Working through an antibody Fv against a DUF1934 domain protein, one mutation step at a time

The target is a DUF1934 domain-containing protein from Actinomycetes, and the sequence here may be only one domain of it: MSATTRASLALTASTSLAPNAALEVVKGATARVKGGGSDVLFSGIQTLGAAFYVEREADGRLELSLNSGKRIIEICTFPATVTEKDGTTQLKVGGLTHYKTSQPTALGFIPVGPKSINGLGMYKRFLDEVSVALKSADGNARVAIEESA
The starting binder is an antibody Fv, heavy chain (HC) and light chain (LC): VH: DVQLQESGPSLVKPSQTLSLTCSVTGDSITRDFWSWIRKFPGNRLEYMGFVNIEGATNYNPSLKSRISITRDTSKNQYYLDLNSVTTEDTATYYCANIKGYYWGQGTLVTVSA VL: DIVLTQSPATLSVTPGNSVSLSCRASQSVDTNLHWYQQKSHESPRLLIKYASRLLSGIPSRFSGSGSGTDFTLSINSVETEDFGMYFCQQVDEYSSTFGGGTKLEIK

Co-folded model of the target and the binder:
Amino acid sequence: MSATTRASLALTASTSLAPNAALEVVKGATARVKGGGSDVLFSGIQTLGAAFYVEREADGRLELSLNSGKRIIEICTFPATVTEKDGTTQLKVGGLTHYKTSQPTALGFIPVGPKSINGLGMYKRFLDEVSVALKSADGNARVAIEESA
Amino acid sequence: DVQLQESGPSLVKPSQTLSLTCSVTGDSITRDFWSWIRKFPGNRLEYMGFVNIEGATNYNPSLKSRISITRDTSKNQYYLDLNSVTTEDTATYYCANIKGYYWGQGTLVTVSA
Amino acid sequence: DIVLTQSPATLSVTPGNSVSLSCRASQSVDTNLHWYQQKSHESPRLLIKYASRLLSGIPSRFSGSGSGTDFTLSINSVETEDFGMYFCQQVDEYSSTFGGGTKLEIK
């Protein structure tokens, strides 16, 4: 599976929350997903102490990032957008707009596996947290987390 | 949209404390790192320090004995106190988030007798 | 502390021509270097983050390059609205420093 396909992973949802309320759910998730010891094992060493941030907000759109350290290294970025359709709010979070890959090697230069996206595990946890928080705020929310094929 | 606005005196006497307020609207100050920067006559910028999401501070070593950055999360404001000012502290003072996406308009503070 | 040295201090250019502005770091900052524009009586405006990533809403005639200690901001076909001061900035976990600036002025 290519890195481009994995980077397309996104949350989509239909909710009765107002557009700004749906974005506030996404913002709230930034406080609840933090990097630590176990995240190093799943998301790589660069996620030690990592956290999510809202970088910019305008016009029904958030620009979000996963940063390592005290916001020194930006690991990946992704948008969150809302639109309205037929009285409901359509929320999309992701896919990744900027990311880096790493590839395991033997002898320091022979590839021995597929490329991995730095921070992908934490990004997946963030999407899961948004899903949980959205369903808690709106029990009838319809949520999917999928890659584009 | 996030907006920042500095407020405080435009004139401070030498040896006094310069105190400024940054009022933030459009987002909670608990979600980012918030900084103070000043611009001297002659267009030199100096980074003064920041307060993080947990309320801990980090200061430019050249100012460490004189500077204090605090915040009030209930008012969504953060503050600069600079003690024992001299005429060399005359500058335009800016508040900004740490990544520099959002800046206040700046406030000129003159230190003179 | 990391010192950022910008050159030239002043750059005179006729609109329509292209320019490059230099920022050198006293030690490696990897790609943690950002570029700001400041026009008279305005606040600084972030143009480029992480050496080469142009912010949305900034004209595509602006670009950045470099890593380590040598960084360049390029403006292809300077427009009259581009005149003003340009600053580079690095941020690390302990502090942030700015370069001394380059004044871009009409020739």
């Amino acid at each position: 599976m290519s890195a481009t396909t994995r980077a397309s992973l996104a949350l989509t949802a239909s909710t009765s929350l107002a557009p700004n309320a749906a974005l506030e759910v996404v913002k709230g998730a930034t406080a609840r997903v933090k990097g630590g010891g176990s995240d190093v094992l799943f998301s790589g060493i660069q996620t030690l102490g990592a956290a999510f941030y809202v970088e910019r907000e305008a016009d029904g759109r958030l620009e979000l990032s996963l940063n390592s350290g005290k916001r020194i290294i930006e690991i990946c970025t992704f948008p969150a957008t809302v639109t309205e359709k037929d009285g409901t709010t359509q929320l999309k979070v992701g896919g990744l707009t900027h990311y880096k890959t790493s590839q395991p090697t033997a002898l320091g230069f022979i590839p021995v596996g597929p490329k991995s996206i730095n921070g992908l595990g934490m990004y997946k946890r963030f999407l899961d947290e948004v899903s949980v928080a959205l369903k808690s705020a709106d029990g009838n929310a319809r949520v999917a987390i999928e890659e584009s094929a | 949209d996030v907006q920042l606005q500095e407020s405080g005196p435009s004139l401070v006497k030498p040896s006094q404390t310069l105190s400024l307020t940054c009022s933030v609207t459009g987002d909670s100050i608990t979600r980012d790192f918030w900084s103070w920067i000043r611009k001297f006559p002659g267009n030199r910028l100096e980074y003064m320090g920041f307060v993080n999401i947990e309320g801990a501070t980090n200061y430019n070593p050249s100012l460490k004995s004189r500077i204090s950055i605090t915040r009030d999360t209930s008012k969504n404001q953060y503050y600069l106190d600079l003690n024992s000012v001299t005429t060399e502290d005359t500058a335009t003072y800016y508040c900004a988030n740490i990544k520099g996406y959002y800046w206040g308009q700046g406030t000129l503070v003159t230190v003179s007798a | 502390d990391i010192v950022l040295t910008q050159s030239p201090a002043t750059l005179s250019v006729t609109p329509g021509n292209s320019v490059s502005l230099s920022c050198r770091a006293s030690q490696s900052v990897d790609t943690n270097l950002h570029w700001y524009q400041q026009k008279s009586h305005e606040s600084p405006r972030l143009l480029i983050k992480y050496a080469s990533r142009l912010l949305s809403g900034i004209p595509s005639r602006f670009s950045g390059s470099g890593s380590g200690t040598d960084f360049t901001l390029s403006i292809n076909s300077v427009e009259t609205e581009d005149f003003g001061m340009y600053f580079c900035q690095q941020v690390d976990e302990y502090s942030s420093t700015f370069g001394g600036g380059t004044k871009l002025e009409i020739k």

Structures and outcomes alike are computed, not measured: each verdict below is a structure prediction model's view of the interface, and nothing here was tested in a lab. Residues are numbered sequentially along each chain, so these are not standard antibody numbers.

The site is a patch of strands and loops with mixed charge. E55 and E74 on the target are acidic, while R56, K70 and R71 are basic and sit close by. N67 is polar, I72 and I73 offer a greasy strip, and T97 and H98 lie on a nearby loop. In the starting pose, HC K99 in CDR-H3 has salt bridges to target E55 and E74 and an H-bond to N67. HC D32 pairs with R71, HC F33 lies against K70 and R71, and HC Y101 covers E55 and R56. The side chain of HC Y102 H-bonds to the backbone of E57. On the light chain, K49 and R53 form salt bridges with E74, Y50 packs against E74, S56 H-bonds to R56, and E93 rests on K70. HC R31 forms a salt bridge with E24, with the like charge of K27 close by.

Step 1 is LC Y50S, in CDR-L2, made on the starting design. It ranks far worse, so the starting design remains the running best. Before the mutation, Y50 lies against target E74; afterwards the model finds no pose it trusts, so there are no new contacts to read. A likely reason is size: serine is much smaller and has no aromatic ring to cover E74.

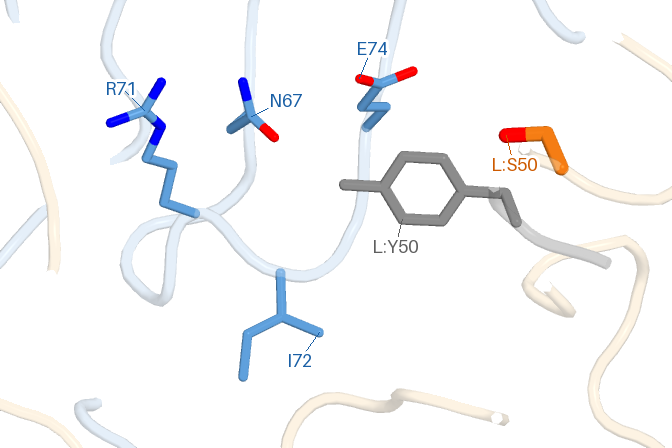
Close-up of LC Y50S, old side chain gray, new one orange, and target residues N67, R71, I72 and E74 blue. Only one of the repeated predictions is pictured each time, with dashes for its possible hydrogen bonds; the discussion ignores those that don't recur across predictions.

Step 2 is LC S52N/L55M/Y94F, with S52 and L55 in CDR-L2 and Y94 in CDR-L3. Predicted affinity falls a long way and the starting design is kept. The contacts don't explain this well. L55 only grazes target R56, the other two positions have no lasting contact, and the changed design has no dependable pose to compare. The mutations came together, so none of them can be blamed alone.

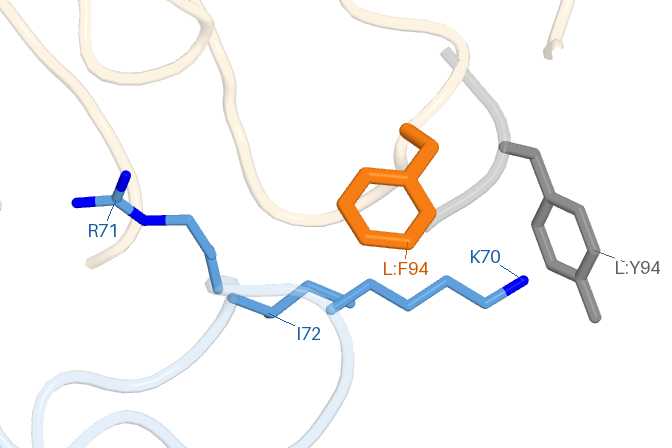
Close-up of LC Y94F, with the variant laid onto the earlier design's pose and target residues K70, R71 and I72 drawn.

Step 3 is HC G26P/I98L/K99L, with G26 in CDR-H1 and the other two in CDR-H3. The set is predicted to impair binding severely, and the running best is still the starting design. G26 and I98 make only marginal contact, with K27 and R71 respectively. K99 is the one with a lot to lose: its salt bridges to E55 and E74 and its H-bond to N67. Leucine has no charge and cannot H-bond through its side chain, so K99L is the natural suspect, but the step doesn't isolate it, and again no reliable pose comes back.

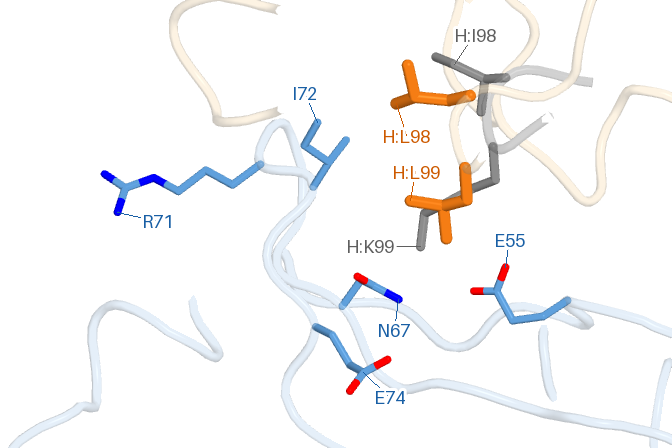
Close-up of HC K99L and I98L, with target residues E55, N67, R71, I72 and E74 drawn.

Step 4 is HC F33V, in CDR-H1, made on the starting design. It ranks better and becomes the running best. F33 lies against target K70 and R71; V33 packs on I72 instead, and the whole pose shifts. HC F50 now also packs on I72, while HC R31 packs on Y53 and H-bonds to R71 through its backbone. My inference is that a smaller, greasy side chain lets the heavy chain settle against the isoleucine, though with the pose moving, the gain can't be pinned to one contact.

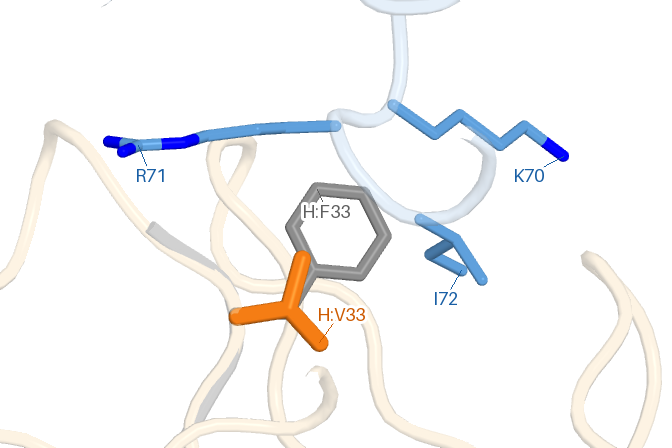
Close-up of HC F33V, with the old binder laid onto the new pose and target residues K70, R71 and I72 drawn.

Step 5 is LC L55M, now alone and on the design carrying F33V. This one ranks worse, and the F33V design stays the running best. L55 only brushes target R56, and M55 has no lasting contact at all. Elsewhere, HC E54 picks up a salt bridge with K70, but HC R31 loses its packing on Y53, HC K99 its packing on E74, and LC Y50 its packing on H98. The new salt bridge evidently doesn't make up for the rest in the ranking. Why so mild a swap should disturb other contacts isn't clear from the contacts themselves.

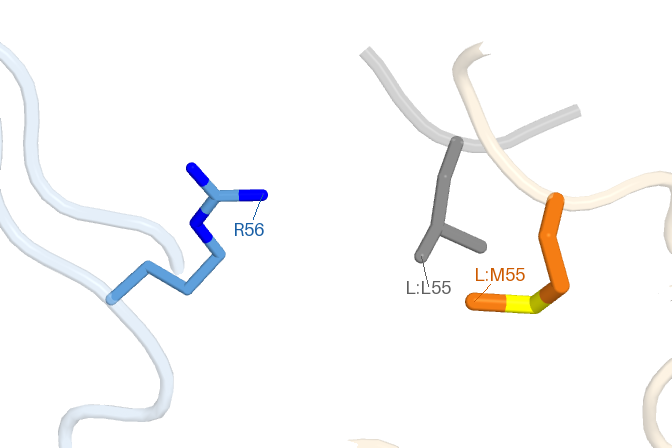
Close-up of LC L55M, with target residue R56 drawn.

Step 6 is LC E93W, in CDR-L3, again on the F33V design. The mutation is predicted to be strongly deleterious, and the running best is unchanged. In that design E93 packs on target I72 and I73. Tryptophan is greasy and might look like a good match for isoleucines, yet the model no longer finds a convincing pose. The likeliest reason is bulk, since tryptophan is far larger than glutamate and may not fit in the same space.

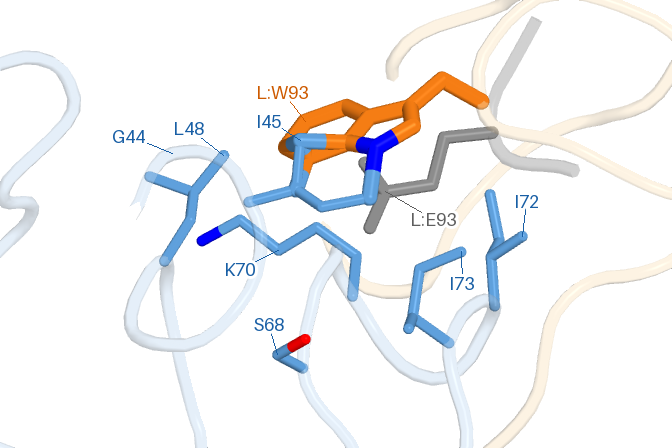
Close-up of LC E93W, with target residues G44, I45, L48, S68, K70, I72 and I73 drawn.

Step 7 is HC E54G, in CDR-H2. Predicted affinity falls, and the F33V design carries on. Neither E54 nor G54 has a lasting contact with the target, so any effect is indirect. HC R31 loses its packing on Y53, D32 on R71, and K99 on E55. Glycine makes a loop more flexible, which might loosen its neighbors, but that is a guess.

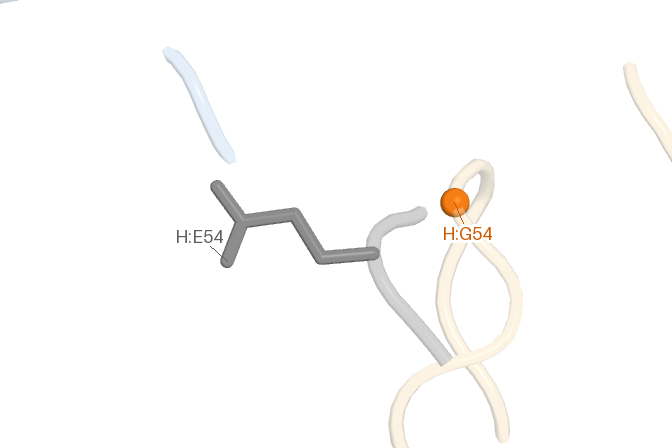
Close-up of HC E54G, where no target residue is close enough to be drawn.

Step 8 is HC K99R with LC Y50R/S56E. Together they rank far worse, and the running best holds. On paper the charges look sensible: arginine keeps the positive charge at 99, and the new charges at LC 50 and 56 are opposite to those of target E74 and R56. Still, the model gives no trustworthy pose. Y50 had been packing on E74 and H98 and H-bonding to the backbone of E74, while S56 had been H-bonding to R56. Matching charge alone seems not to be enough, but which mutation does the damage is unknown.

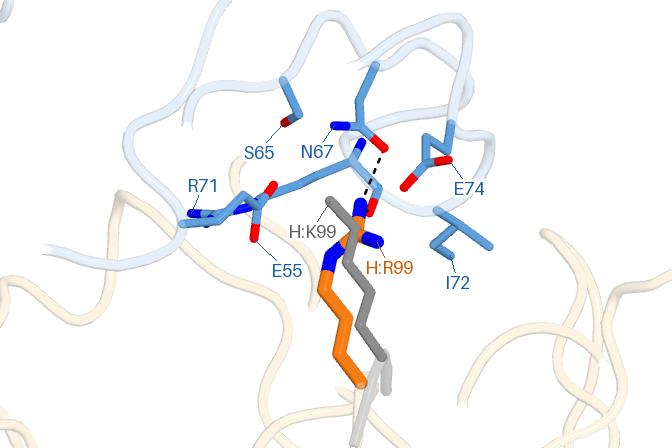
Close-up of HC K99R, with target residues E55, S65, N67, R71, I72 and E74 drawn.

Step 9 is HC E54G with LC R53N/S96T, made on the F33V design. The combination is predicted to improve binding, and it becomes the running best. R53, in CDR-L2, packs on target T97; N53 instead H-bonds to the backbone of T97 through its side chain. HC 54 and LC 96 have no lasting contact before or after, and HC V33 now packs on R71. Since E54G ranked worse alone, the benefit probably depends on its partners. Asparagine is short and polar, which suits an H-bond to backbone, but R53N was never tried separately, so the credit stays shared.

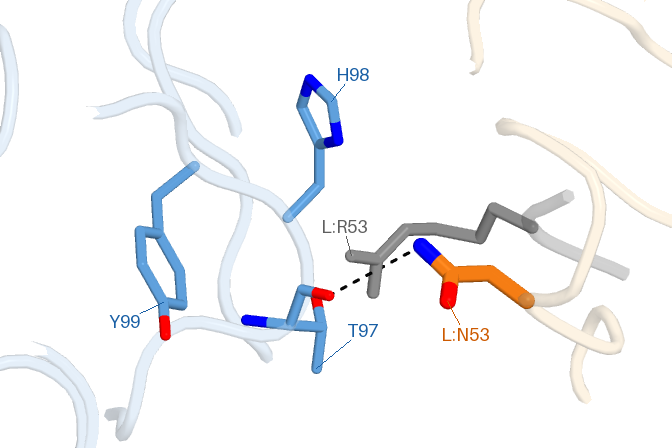
Close-up of LC R53N, with target residues T97, H98 and Y99 drawn.

Step 10 is HC Y101R, in CDR-H3, made on this new design. It ranks far worse and is dropped. Y101 packs on target E55 and R56. R101 still touches R56, but now puts one positive charge beside another, and its packing on E55 is gone. HC K99 also loses its packing on E55. LC N53 gains contact with H98, which doesn't rescue the ranking. Charge repulsion at R56 is the plain reading.

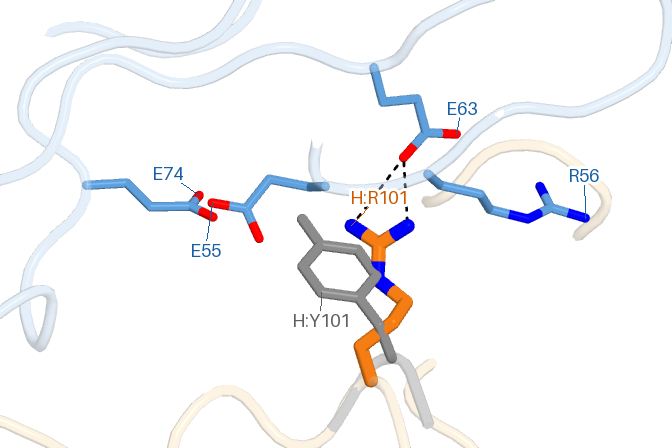
Close-up of HC Y101R, with target residues E55, R56, E63 and E74 drawn.

Step 11 is HC Y101H, at the same position. It is predicted to be neutral, so the running best stays as it is. H101 still packs on both E55 and R56, probably because histidine, like tyrosine, is a flat aromatic. Some contacts elsewhere fade, including HC V33 on R71 and the salt bridge between LC E93 and K70, with no clear effect on the ranking.

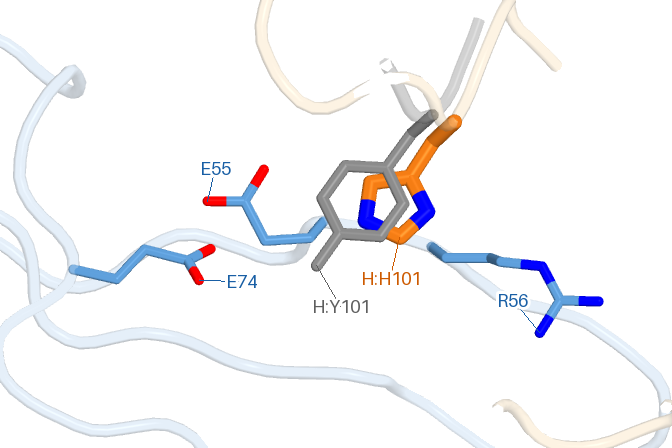
Close-up of HC Y101H, with target residues E55, R56 and E74 drawn.

Step 12 is HC I98Q, in CDR-H3, made on the step 9 design. It ranks better and becomes the running best. I98 scarcely meets target R71, and Q98 has no lasting contact, so the mutated side chain doesn't explain the gain directly. Around it, HC I53 now packs on K70 and LC E93 on I73, while HC R31 loses Y53 and K99 no longer packs on R71. One possible reason is that a polar side chain is more comfortable than a greasy one where the target offers it little cover.

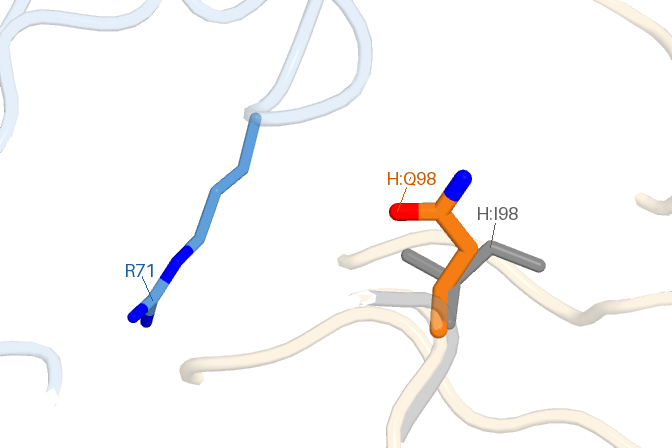
Close-up of HC I98Q, with target residue R71 drawn.

Step 13 is HC K99G, made on the design that now carries I98Q. Predicted affinity drops steeply, and the mutation is discarded. K99 has salt bridges with target E55 and E74 and an H-bond to N67, while G99 has no lasting contact. HC F50 also loses its packing on I72. This time the mutation is alone, so the inference is firmer: with no side chain, glycine can't replace either the charge or the reach of lysine.

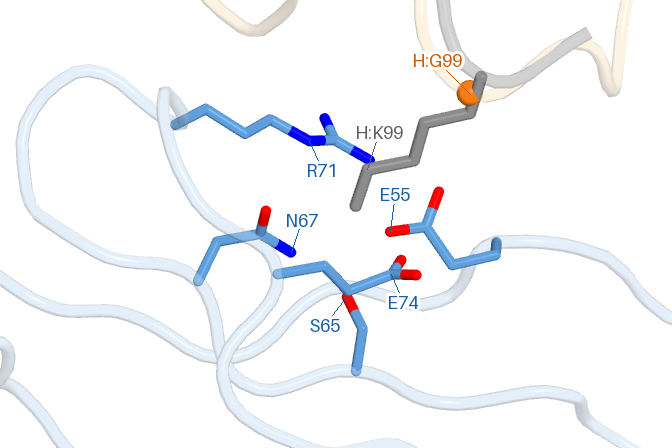
Close-up of HC K99G, with target residues E55, S65, N67, R71 and E74 drawn.

Step 14 is HC K99W/Y102Q with LC Y50N. The set is predicted to be highly deleterious, and the running best stands. It removes the K99 charge that answers E55 and E74, the Y102 side chain that H-bonds to the backbone of E55, and the Y50 ring that packs on E74 and H98. No credible pose results. Losing the positive charge at 99 is a reasonable suspect, but the step can't separate the mutations.

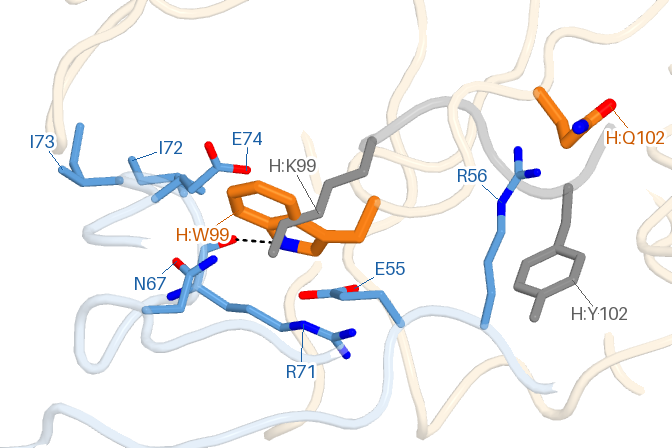
Close-up of HC K99W and Y102Q, with target residues E55, R56, N67, R71, I72, I73 and E74 drawn.

That leaves the step 12 design as the overall best, carrying HC F33V/E54G/I98Q and LC R53N/S96T. It ranks far better than the start, and the model is confident in its predicted interface: VH: DVQLQESGPSLVKPSQTLSLTCSVTGDSITRDVWSWIRKFPGNRLEYMGFVNIGGATNYNPSLKSRISITRDTSKNQYYLDLNSVTTEDTATYYCANQKGYYWGQGTLVTVSA VL: DIVLTQSPATLSVTPGNSVSLSCRASQSVDTNLHWYQQKSHESPRLLIKYASNLLSGIPSRFSGSGSGTDFTLSINSVETEDFGMYFCQQVDEYSTTFGGGTKLEIK

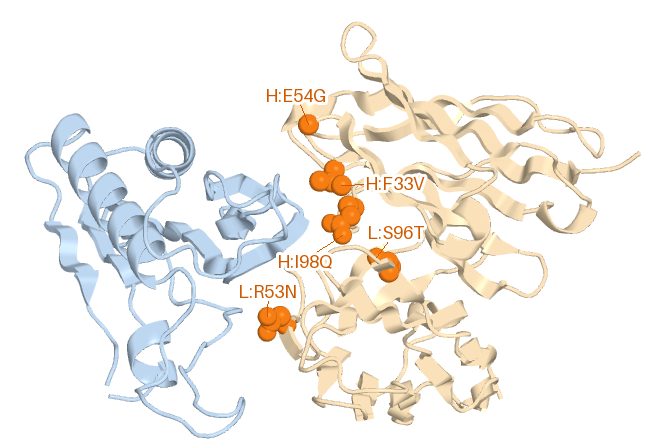
The whole final complex, target pale blue and binder pale orange, with the side chains that differ from the start as orange spheres.

So what does this target want, as far as the predictions go? Above all, they favor a lysine at HC 99, between E55 and E74 and within reach of N67. Glycine ranks far worse there alone, and leucine, arginine and tryptophan do so in company, so even arginine isn't a proven substitute. At HC 101 they favor a flat aromatic over E55 and R56: tyrosine and histidine rank about the same, and arginine, beside R56, is one to avoid. At HC 33 a small greasy valine is preferred to phenylalanine, while HC F50 covers I72 and HC D32 pairs with R71.

On the light chain, the predictions favor keeping the tyrosine at 50 against E74 and H98. Serine ranks far worse alone, and arginine and asparagine do so in mixed sets. Avoid tryptophan at 93, near I73. Asparagine at 53 looks good for the T97 backbone, with the caveat that it arrived with other mutations. Finally, positions with little contact still matter to the ranking: glutamine is favored at HC 98, methionine at LC 55 is not, and glycine at HC 54 ranks worse alone but better alongside LC R53N/S96T.